Biochemist: The target is the cellobiose-specific IIA component of the PTS system from an unclassified Spiroplasma.

Target sequence: MDWEAISFGIITSTASAKSNAFKAIEAAKSKDFNLSNSLIETAKSELSSARKFHMDVVAKEANKEKVEYSVLYIHAEDSLTSAEVIIQLSVQIIDIWKDKK

Starting nanobody, numbered sequentially along the chain: DVQLQESGGGSVQAGGSLTLSCTASGLIFRYNIMGWYRQAPGKERELIATILSDDLKIYKDSVQGRFIITRDNTGDNTKSTVTLQMNRLKPEDTAVYYCNTIEPRTAKRTWGQGTRVTVSS

The predicted pose of the binder on its target:
């Protein structure tokens, strides 16, 4: 199992999801709600893909890695959780901007 | 399929500099992870530098501060170029250097053919 590539992939995809969520907030602040919604959907799709791939891999082959590889993978898992939180908060912030006059 | 072409290898005296280049072409995403690995004779291939995102780069400790990885994010989505500027080269840096890309959603790796770097005393 190429745990280095899996971990780098998860970290990269979650970083992209977080970036798109922040960009969605900026679009909402500029009243471009079509772009904002599109960026949020992109962020959700990126996170969902990373999470599903991660779960499939864990289910197949979990227990053969060295400690150093395990530390990198733990960071990848933390990145999944933080991206979920950031996306959920970004949706709430965008809703606030949609309600402003 | 992704195709990788490395260039810039060669021979240099210790303390010198070389710039390696890797161009990825074919069906690639601009967000593919790109990096450099090296393999000295009788040793395992090791990660030297990789770009995970525009703001996130990873270097092996022994090259930190001497090697600089950059990616050209200008141009169309059918080509991507990553470079490795290698400064203050040491005989220990002698190896075959391989370009690598990883598709982040599948973890699929593609390797280049390698370019030889020789650093003489």
């Amino acid at each position: 199992m190429d745990w280095e590539a899996i971990s780098f992939g998860i970290i990269t995809s979650t970083a992209s999801a977080k970036s798109n969520a922040f960009k969605a907030i900026e679009a909402a602040k500029s009243k471009d709600f079509n772009l904002s919604n599109s960026l949020i959907e992109t962020a959700k799709s990126e996170l969902s893909s990373a999470r599903k791939f991660h779960m499939d891999v864990v289910a197949k082959e979990a227990n053969k890695e060295k400690v150093e590889y395990s530390v990198l993978y733990i960071h990848a898992e933390d990145s999944l959780t933080s991206a979920e939180v950031i996306i959920q908060l970004s949706v709430q912030i965008i809703d606030i901007w949609k309600d402003k006059k | 399929d992704v195709q990788l072409q490395e260039s810039g290898g060669g021979s240099v005296q210790a303390g010198g500099s070389l710039t390696l280049s890797c161009t990825a072409s074919g069906l690639i995403f601009r967000y593919n992870i790109m990096g450099w690995y090296r393999q000295a004779p009788g040793k395992e291939r090791e990660l030297i530098a990789t770009i995970l995102s525009d703001d996130l780069k990873i270097y092996k400790d022994s090259v930190q501060g001497r090697f600089i990885i950059t990616r050209d994010n200008t141009g169309d989505n059918t080509k991507s170029t990553v470079t490795l500027q290698m400064n203050r080269l040491k005989p220990e840096d002698t190896a075959v250097y391989y370009c690598n890309t990883i598709e982040p959603r599948t973890a699929k790796r593609t390797w280049g053919q390698g370019t030889r770097v020789t650093v003489s005393s």

Structural biologist: All structures and binding effects here are computed predictions, not measurements.

Biochemist: What do the nanobody mutations I33T, P104T and T106S do?

Structural biologist: They are predicted to impair binding greatly. Originally, I33 in CDR1 rests against target F8 and T12, P104 in CDR3 meets target G9 and T12, and T106 grazes target F53. The variant has no reliable bound model, so the loss of nonpolar packing is only a possible cause.

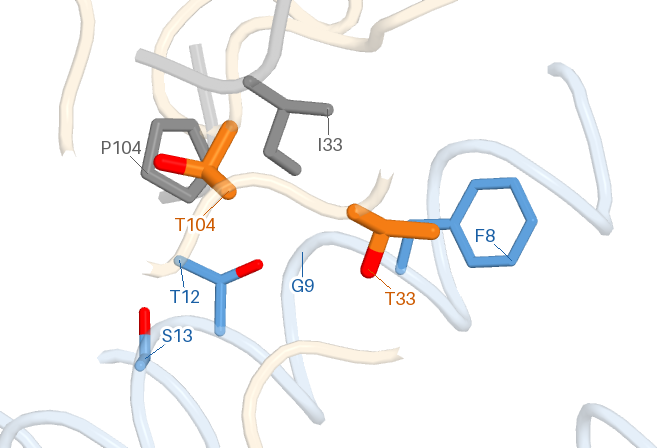
P104T and I33T near target F8, G9, T12 and S13, with old side chains gray, new ones orange and target residues blue. Only one of the repeated predictions is pictured each time, with dashes for its possible hydrogen bonds; the text follows the consensus of the predictions, so the two can differ.

Biochemist: From the starting design again, what about L52I, P104N and R105G?

Structural biologist: These are also predicted to impair binding severely. L52 in CDR2 normally lies against target F8 and I11, with a backbone hydrogen bond to T12, while binder R105 brushes target F53. No trustworthy placement emerges. Removing proline and adding glycine next door could loosen CDR3.

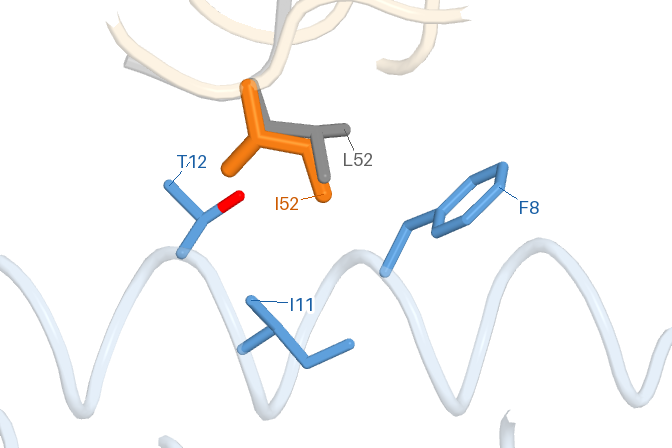
L52I beside target F8, I11 and T12.

Biochemist: How do I33F, L56I and A107V fare?

Structural biologist: The set is predicted to impair binding sharply. Binder L56 only skims target I11, but A107 in CDR3 nestles against target A5, I6 and F53. Larger side chains at 33 and 107 might crowd the interface, though the new contacts are too uncertain to tell.

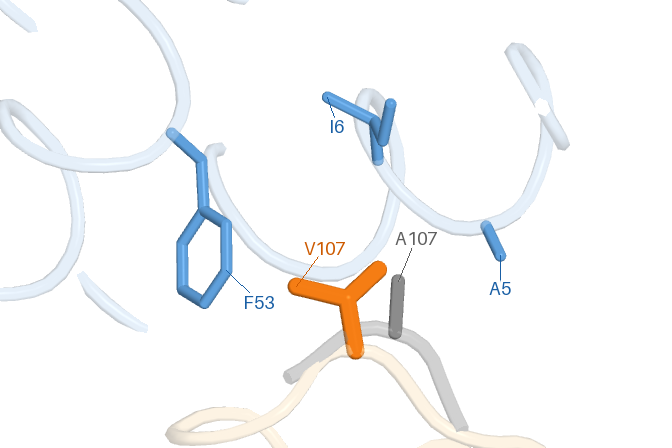
A107V beside target A5, I6 and F53.

Biochemist: And I102V, R105M and T106A, all in CDR3?

Structural biologist: They are predicted to impair binding by a wide margin, so the starting design remains the baseline. There, I102 sits on target A5, while R105 and T106 lightly touch target F53. These modest contacts don't explain so large a loss, and the variant cannot be placed reliably.

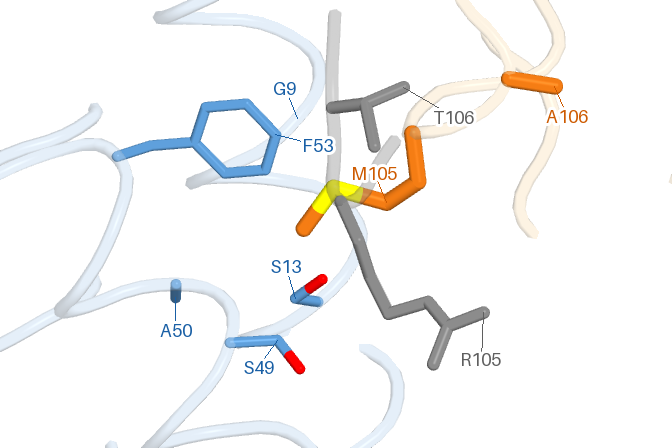
R105M and T106A near target G9, S13, S49, A50 and F53.

Biochemist: What happens with F29S, R30S and Y31N in CDR1?

Structural biologist: This combination is predicted to improve binding greatly, and it becomes the baseline. Positions 29 and 30 make no consistent target contact before or after. Y31 grazes target T12, whereas N31 also reaches lightly to target S16 and E46. Elsewhere, binder I102 gains packing against target F8, and R109 loses its packing against target D2 but keeps the salt bridge. Smaller, polar CDR1 residues may let the nanobody settle better, but no single mutation can take the credit.

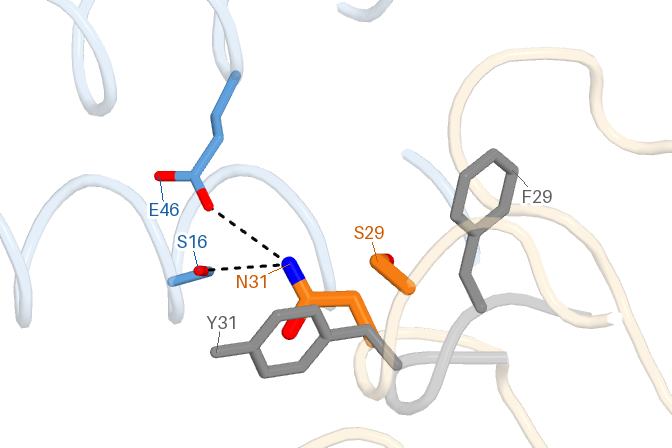
Y31N and F29S, shown with target S16 and E46.

Biochemist: On that baseline, what do I102L, P104F and R105L do?

Structural biologist: They are predicted to impair binding heavily. Baseline I102 contacts target A5 and F8, P104 covers target G9 and T12, and R105 skims target S49 and F53. Extra hydrophobicity may not compensate for reshaping this loop, although there is no dependable complex to inspect.

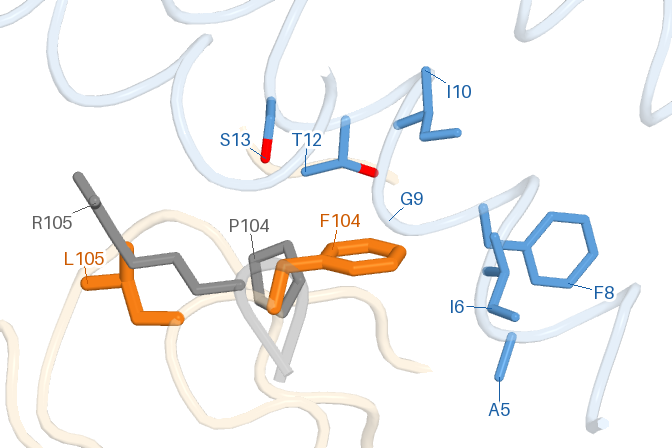
P104F and R105L overlaid on the baseline pose, near target F8, G9, T12 and S13.

Biochemist: What about N31F, L52I and P104A?

Structural biologist: That variant is predicted to impair binding. F31 loses asparagine's light contacts, while A104 still sits on target G9 and T12. I52 packs against target I11 and T12 but gives up F8 and the backbone hydrogen bond. Isoleucine branches closer to the backbone than leucine, which may fit this helix less well.

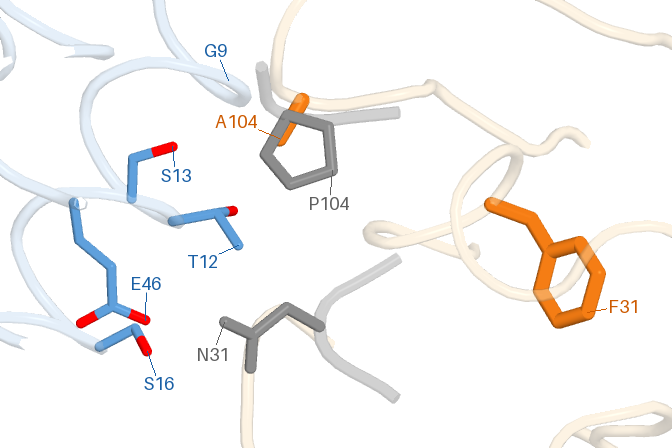
P104A and N31F with target G9, T12, S13, S16 and E46.

Biochemist: And I33Y, R105D and R109K?

Structural biologist: Together they are predicted to impair binding severely. In the baseline, R109 in CDR3 forms salt bridges with target D2 and E4 and rests on A5. Lysine keeps the charge but lacks arginine's broad hydrogen-bonding head, and binder Y33 might crowd target F8. Both ideas are tentative without a credible bound arrangement.

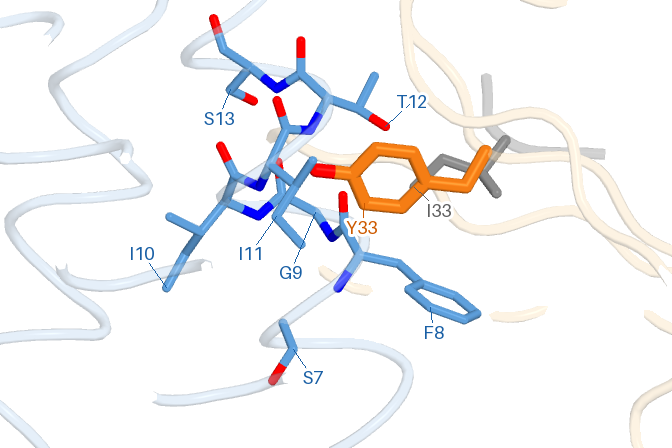
I33Y superimposed on the baseline pose, near target F8, G9, I11 and T12.

Biochemist: How does the variant with N31R, R105T and A107N compare?

Structural biologist: It is predicted to impair binding greatly. R31 finds no lasting partner, and T105 only grazes target F53. N107 keeps target A5 and F53 but loses I6. Binder I33 also loses its packing on target T12, as does P104 on target G9. A larger, polar residue at 107 may sit poorly on that hydrophobic patch.

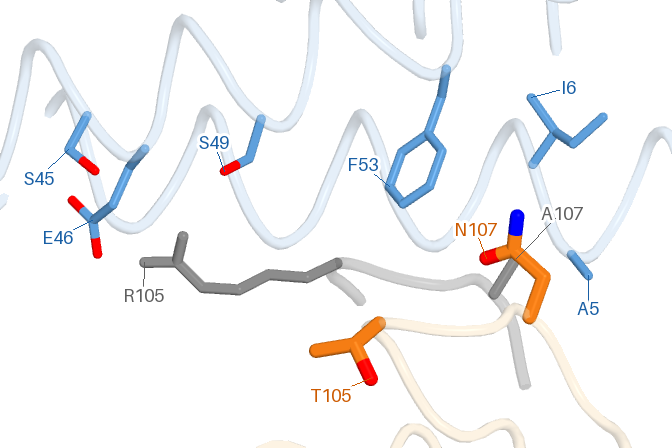
A107N and R105T near target A5, I6, S49 and F53.

Biochemist: Suppose N31F and P104A come with R105K?

Structural biologist: The trio is predicted to impair binding. F31 now packs against target T12 and S16, and R109 regains packing on target D2. However, A104 merely brushes target G9, S13 and F53, and K105 skims target F53. The gains may not offset looser contact at 104.

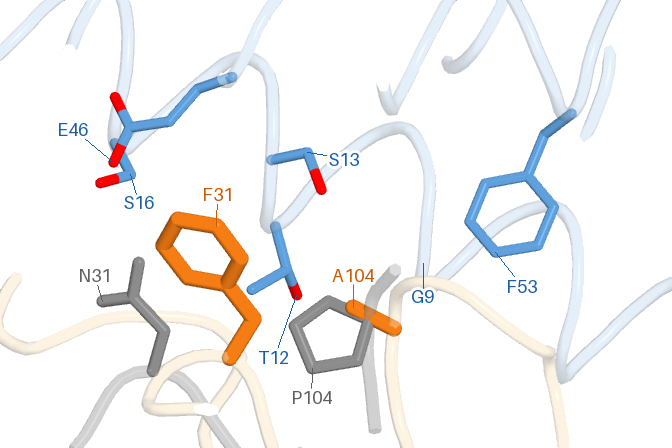
P104A and N31F with target G9, T12, S13, S16 and F53.

Biochemist: What comes of L52K, I58P and R105I?

Structural biologist: They are predicted to impair binding sharply, leaving the baseline unchanged. L52 and I58 in CDR2 both normally lean on target F8. Lysine would bring charge to that nonpolar ring, and proline could distort the backbone, but the variant's position on the target is unresolved.

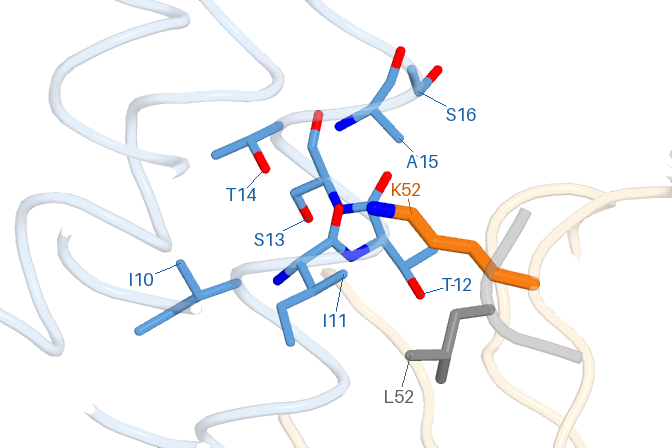
L52K laid onto the baseline pose, near target I11, T12 and A15.

Biochemist: What about N32D, S53V and P104Y?

Structural biologist: These are predicted to improve binding, and all three join the baseline. Position 32 has no stable target contact either way. In CDR2, S53 grazes target A15, whereas V53 packs against target T12. Y104 trades proline's contact with target G9 for S13 and E46, keeps T12, and hydrogen-bonds to E46. Binder R105 gains a salt bridge to that same glutamate.

In exchange, binder I33 loses packing on target T12, L52 its backbone hydrogen bond, and I102 its packing on target F8. The new polar interactions and valine packing plausibly outweigh those losses, though the mutations' contributions cannot be separated.

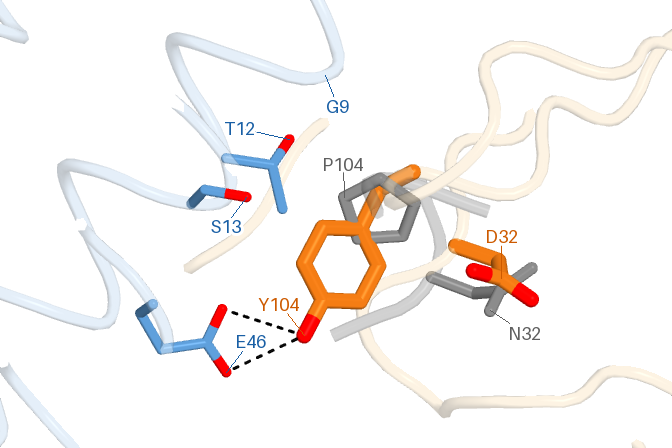
P104Y and N32D, shown with target G9, T12, S13 and E46.

Biochemist: From there, what do I58K, Y104T and T106Y do?

Structural biologist: They are predicted to impair binding heavily. Threonine is probably too short to replace Y104's hydrogen bond to target E46. Lysine puts charge where I58 meets target F8, and tyrosine adds bulk where T106 skims target F53. The resulting contacts cannot be modeled with confidence.

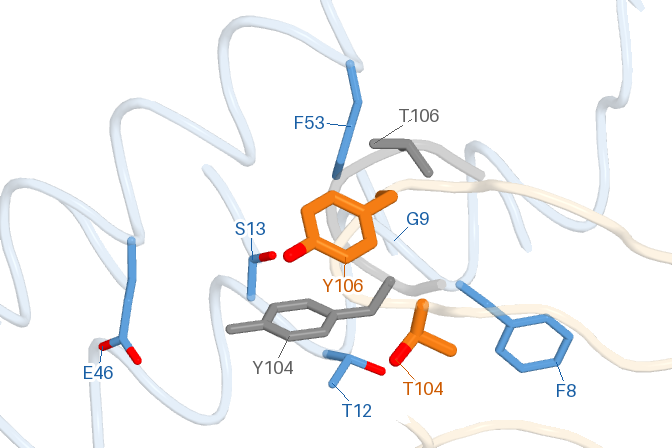
Y104T and T106Y near target T12, S13, E46 and F53.

Biochemist: And N31F, D54E and Y104A?

Structural biologist: This set is predicted to impair binding. F31 goes beyond asparagine's light touches, packing against target S16 and E46 with a backbone hydrogen bond to T12. Binder I33 regains target T12, and position 54 still lacks a steady partner. But A104 makes only glancing contacts, and both its predecessor's hydrogen bond and R105's salt bridge to target E46 disappear. That suggests those links matter more than the CDR1 gains.

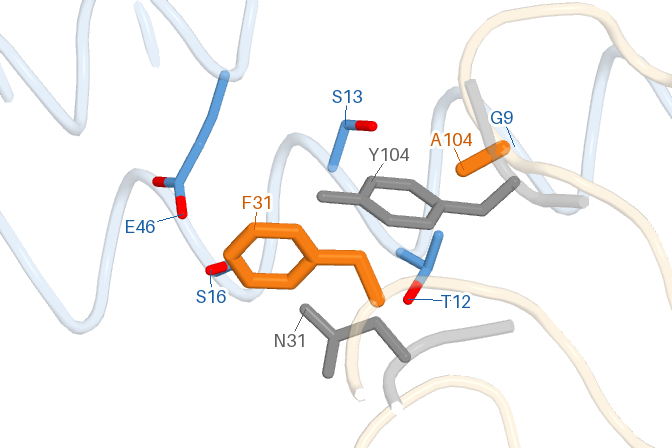
Y104A and N31F with target G9, T12, S13, S16 and E46.

Biochemist: How do N31D, L52V and T106L turn out?

Structural biologist: They are predicted to impair binding greatly. D31 still grazes target T12, though no longer S16; V52 stays against target F8; and L106 still brushes target F53. Such similar contacts don't account for the drop.

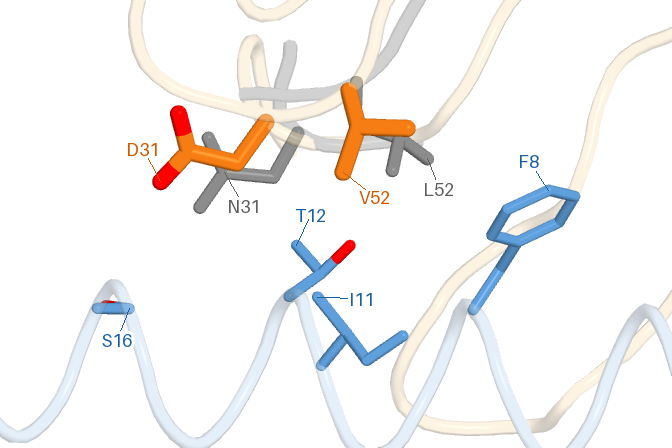
L52V and N31D near target F8, I11, T12 and S16.

Biochemist: What is the effect of T50R, T106A and R109G?

Structural biologist: The combination is predicted to impair binding severely. Glycine cannot make R109's salt bridges to target D2 and E4, and a long, charged arginine may not fit where T50 in CDR2 meets target F8. T106 has only its slight touch on target F53 to lose. No convincing complex emerges.

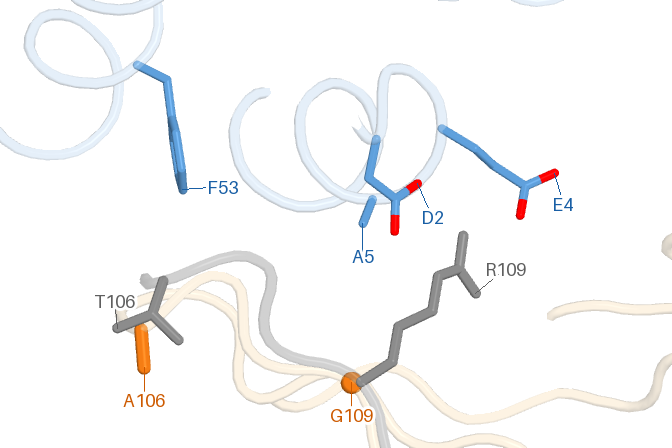
R109G and T106A overlaid on the baseline pose, with target D2, E4, A5 and F53.

Biochemist: And I58N, I102L and R109Y?

Structural biologist: These too are predicted to impair binding sharply. Baseline I58 and I102 rest on target F8 and A5, respectively. Asparagine offers less nonpolar surface, leucine changes the shape, and tyrosine lacks the charge that pairs R109 with target D2 and E4. With the bound arrangement uncertain, any of them could contribute.

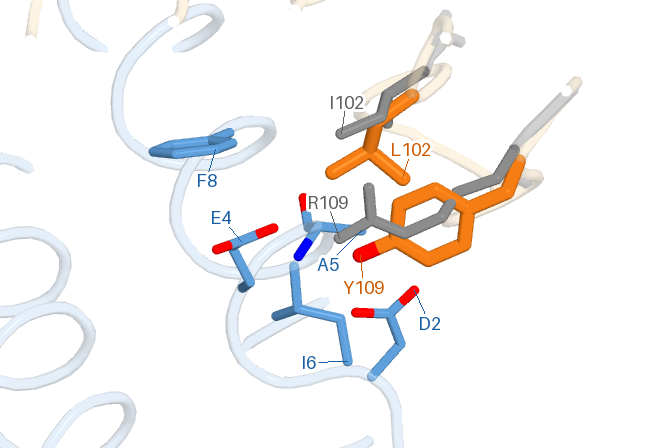
R109Y and I102L superimposed on the baseline pose, near target D2, E4, A5 and F8.

Biochemist: Which design is best overall?

Structural biologist: The one carrying F29S, R30S, Y31N, N32D, S53V and P104Y. Together these are predicted to improve binding greatly over the start, with moderate confidence in the modeled interface.

Its sequence: DVQLQESGGGSVQAGGSLTLSCTASGLISSNDIMGWYRQAPGKERELIATILVDDLKIYKDSVQGRFIITRDNTGDNTKSTVTLQMNRLKPEDTAVYYCNTIEYRTAKRTWGQGTRVTVSS

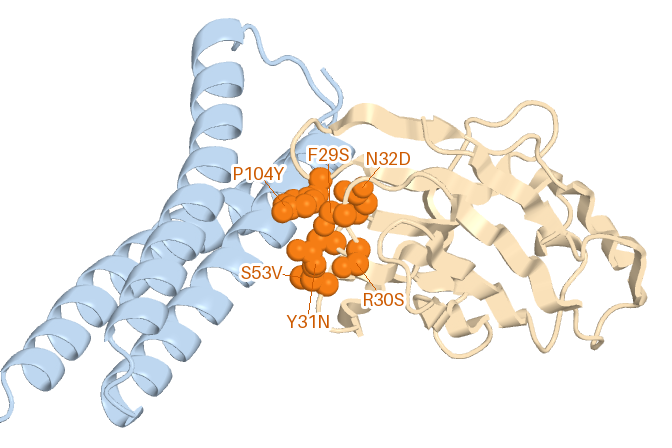
The whole final complex, with the target pale blue, the nanobody pale orange and side chains that differ from the start as orange spheres.

Biochemist: So what does this target want from a binder?

Structural biologist: The predictions favor a largely nonpolar cradle for target F8, built from binder I33, L47, T50, L52 and I58, with V53 against target T12. In CDR3, they favor isoleucine at 102 on target A5 and a small alanine at 107 against target A5, I6 and F53.

Polar anchors flank that core. Binder R109 pairs with target D2 and E4, and framework Y37 hydrogen-bonds to target E4. Farther along, tyrosine at 104 and arginine at 105 engage target E46. Small, neutral polar residues at binder positions 29 to 31 are favored as a group.

The predictions argue against adding charge around target F8, enlarging binder 33 or 107, shortening Y104, or replacing L52, I102 or R109, even with similar residues. Since every variant combines mutations, each of these preferences remains an inference.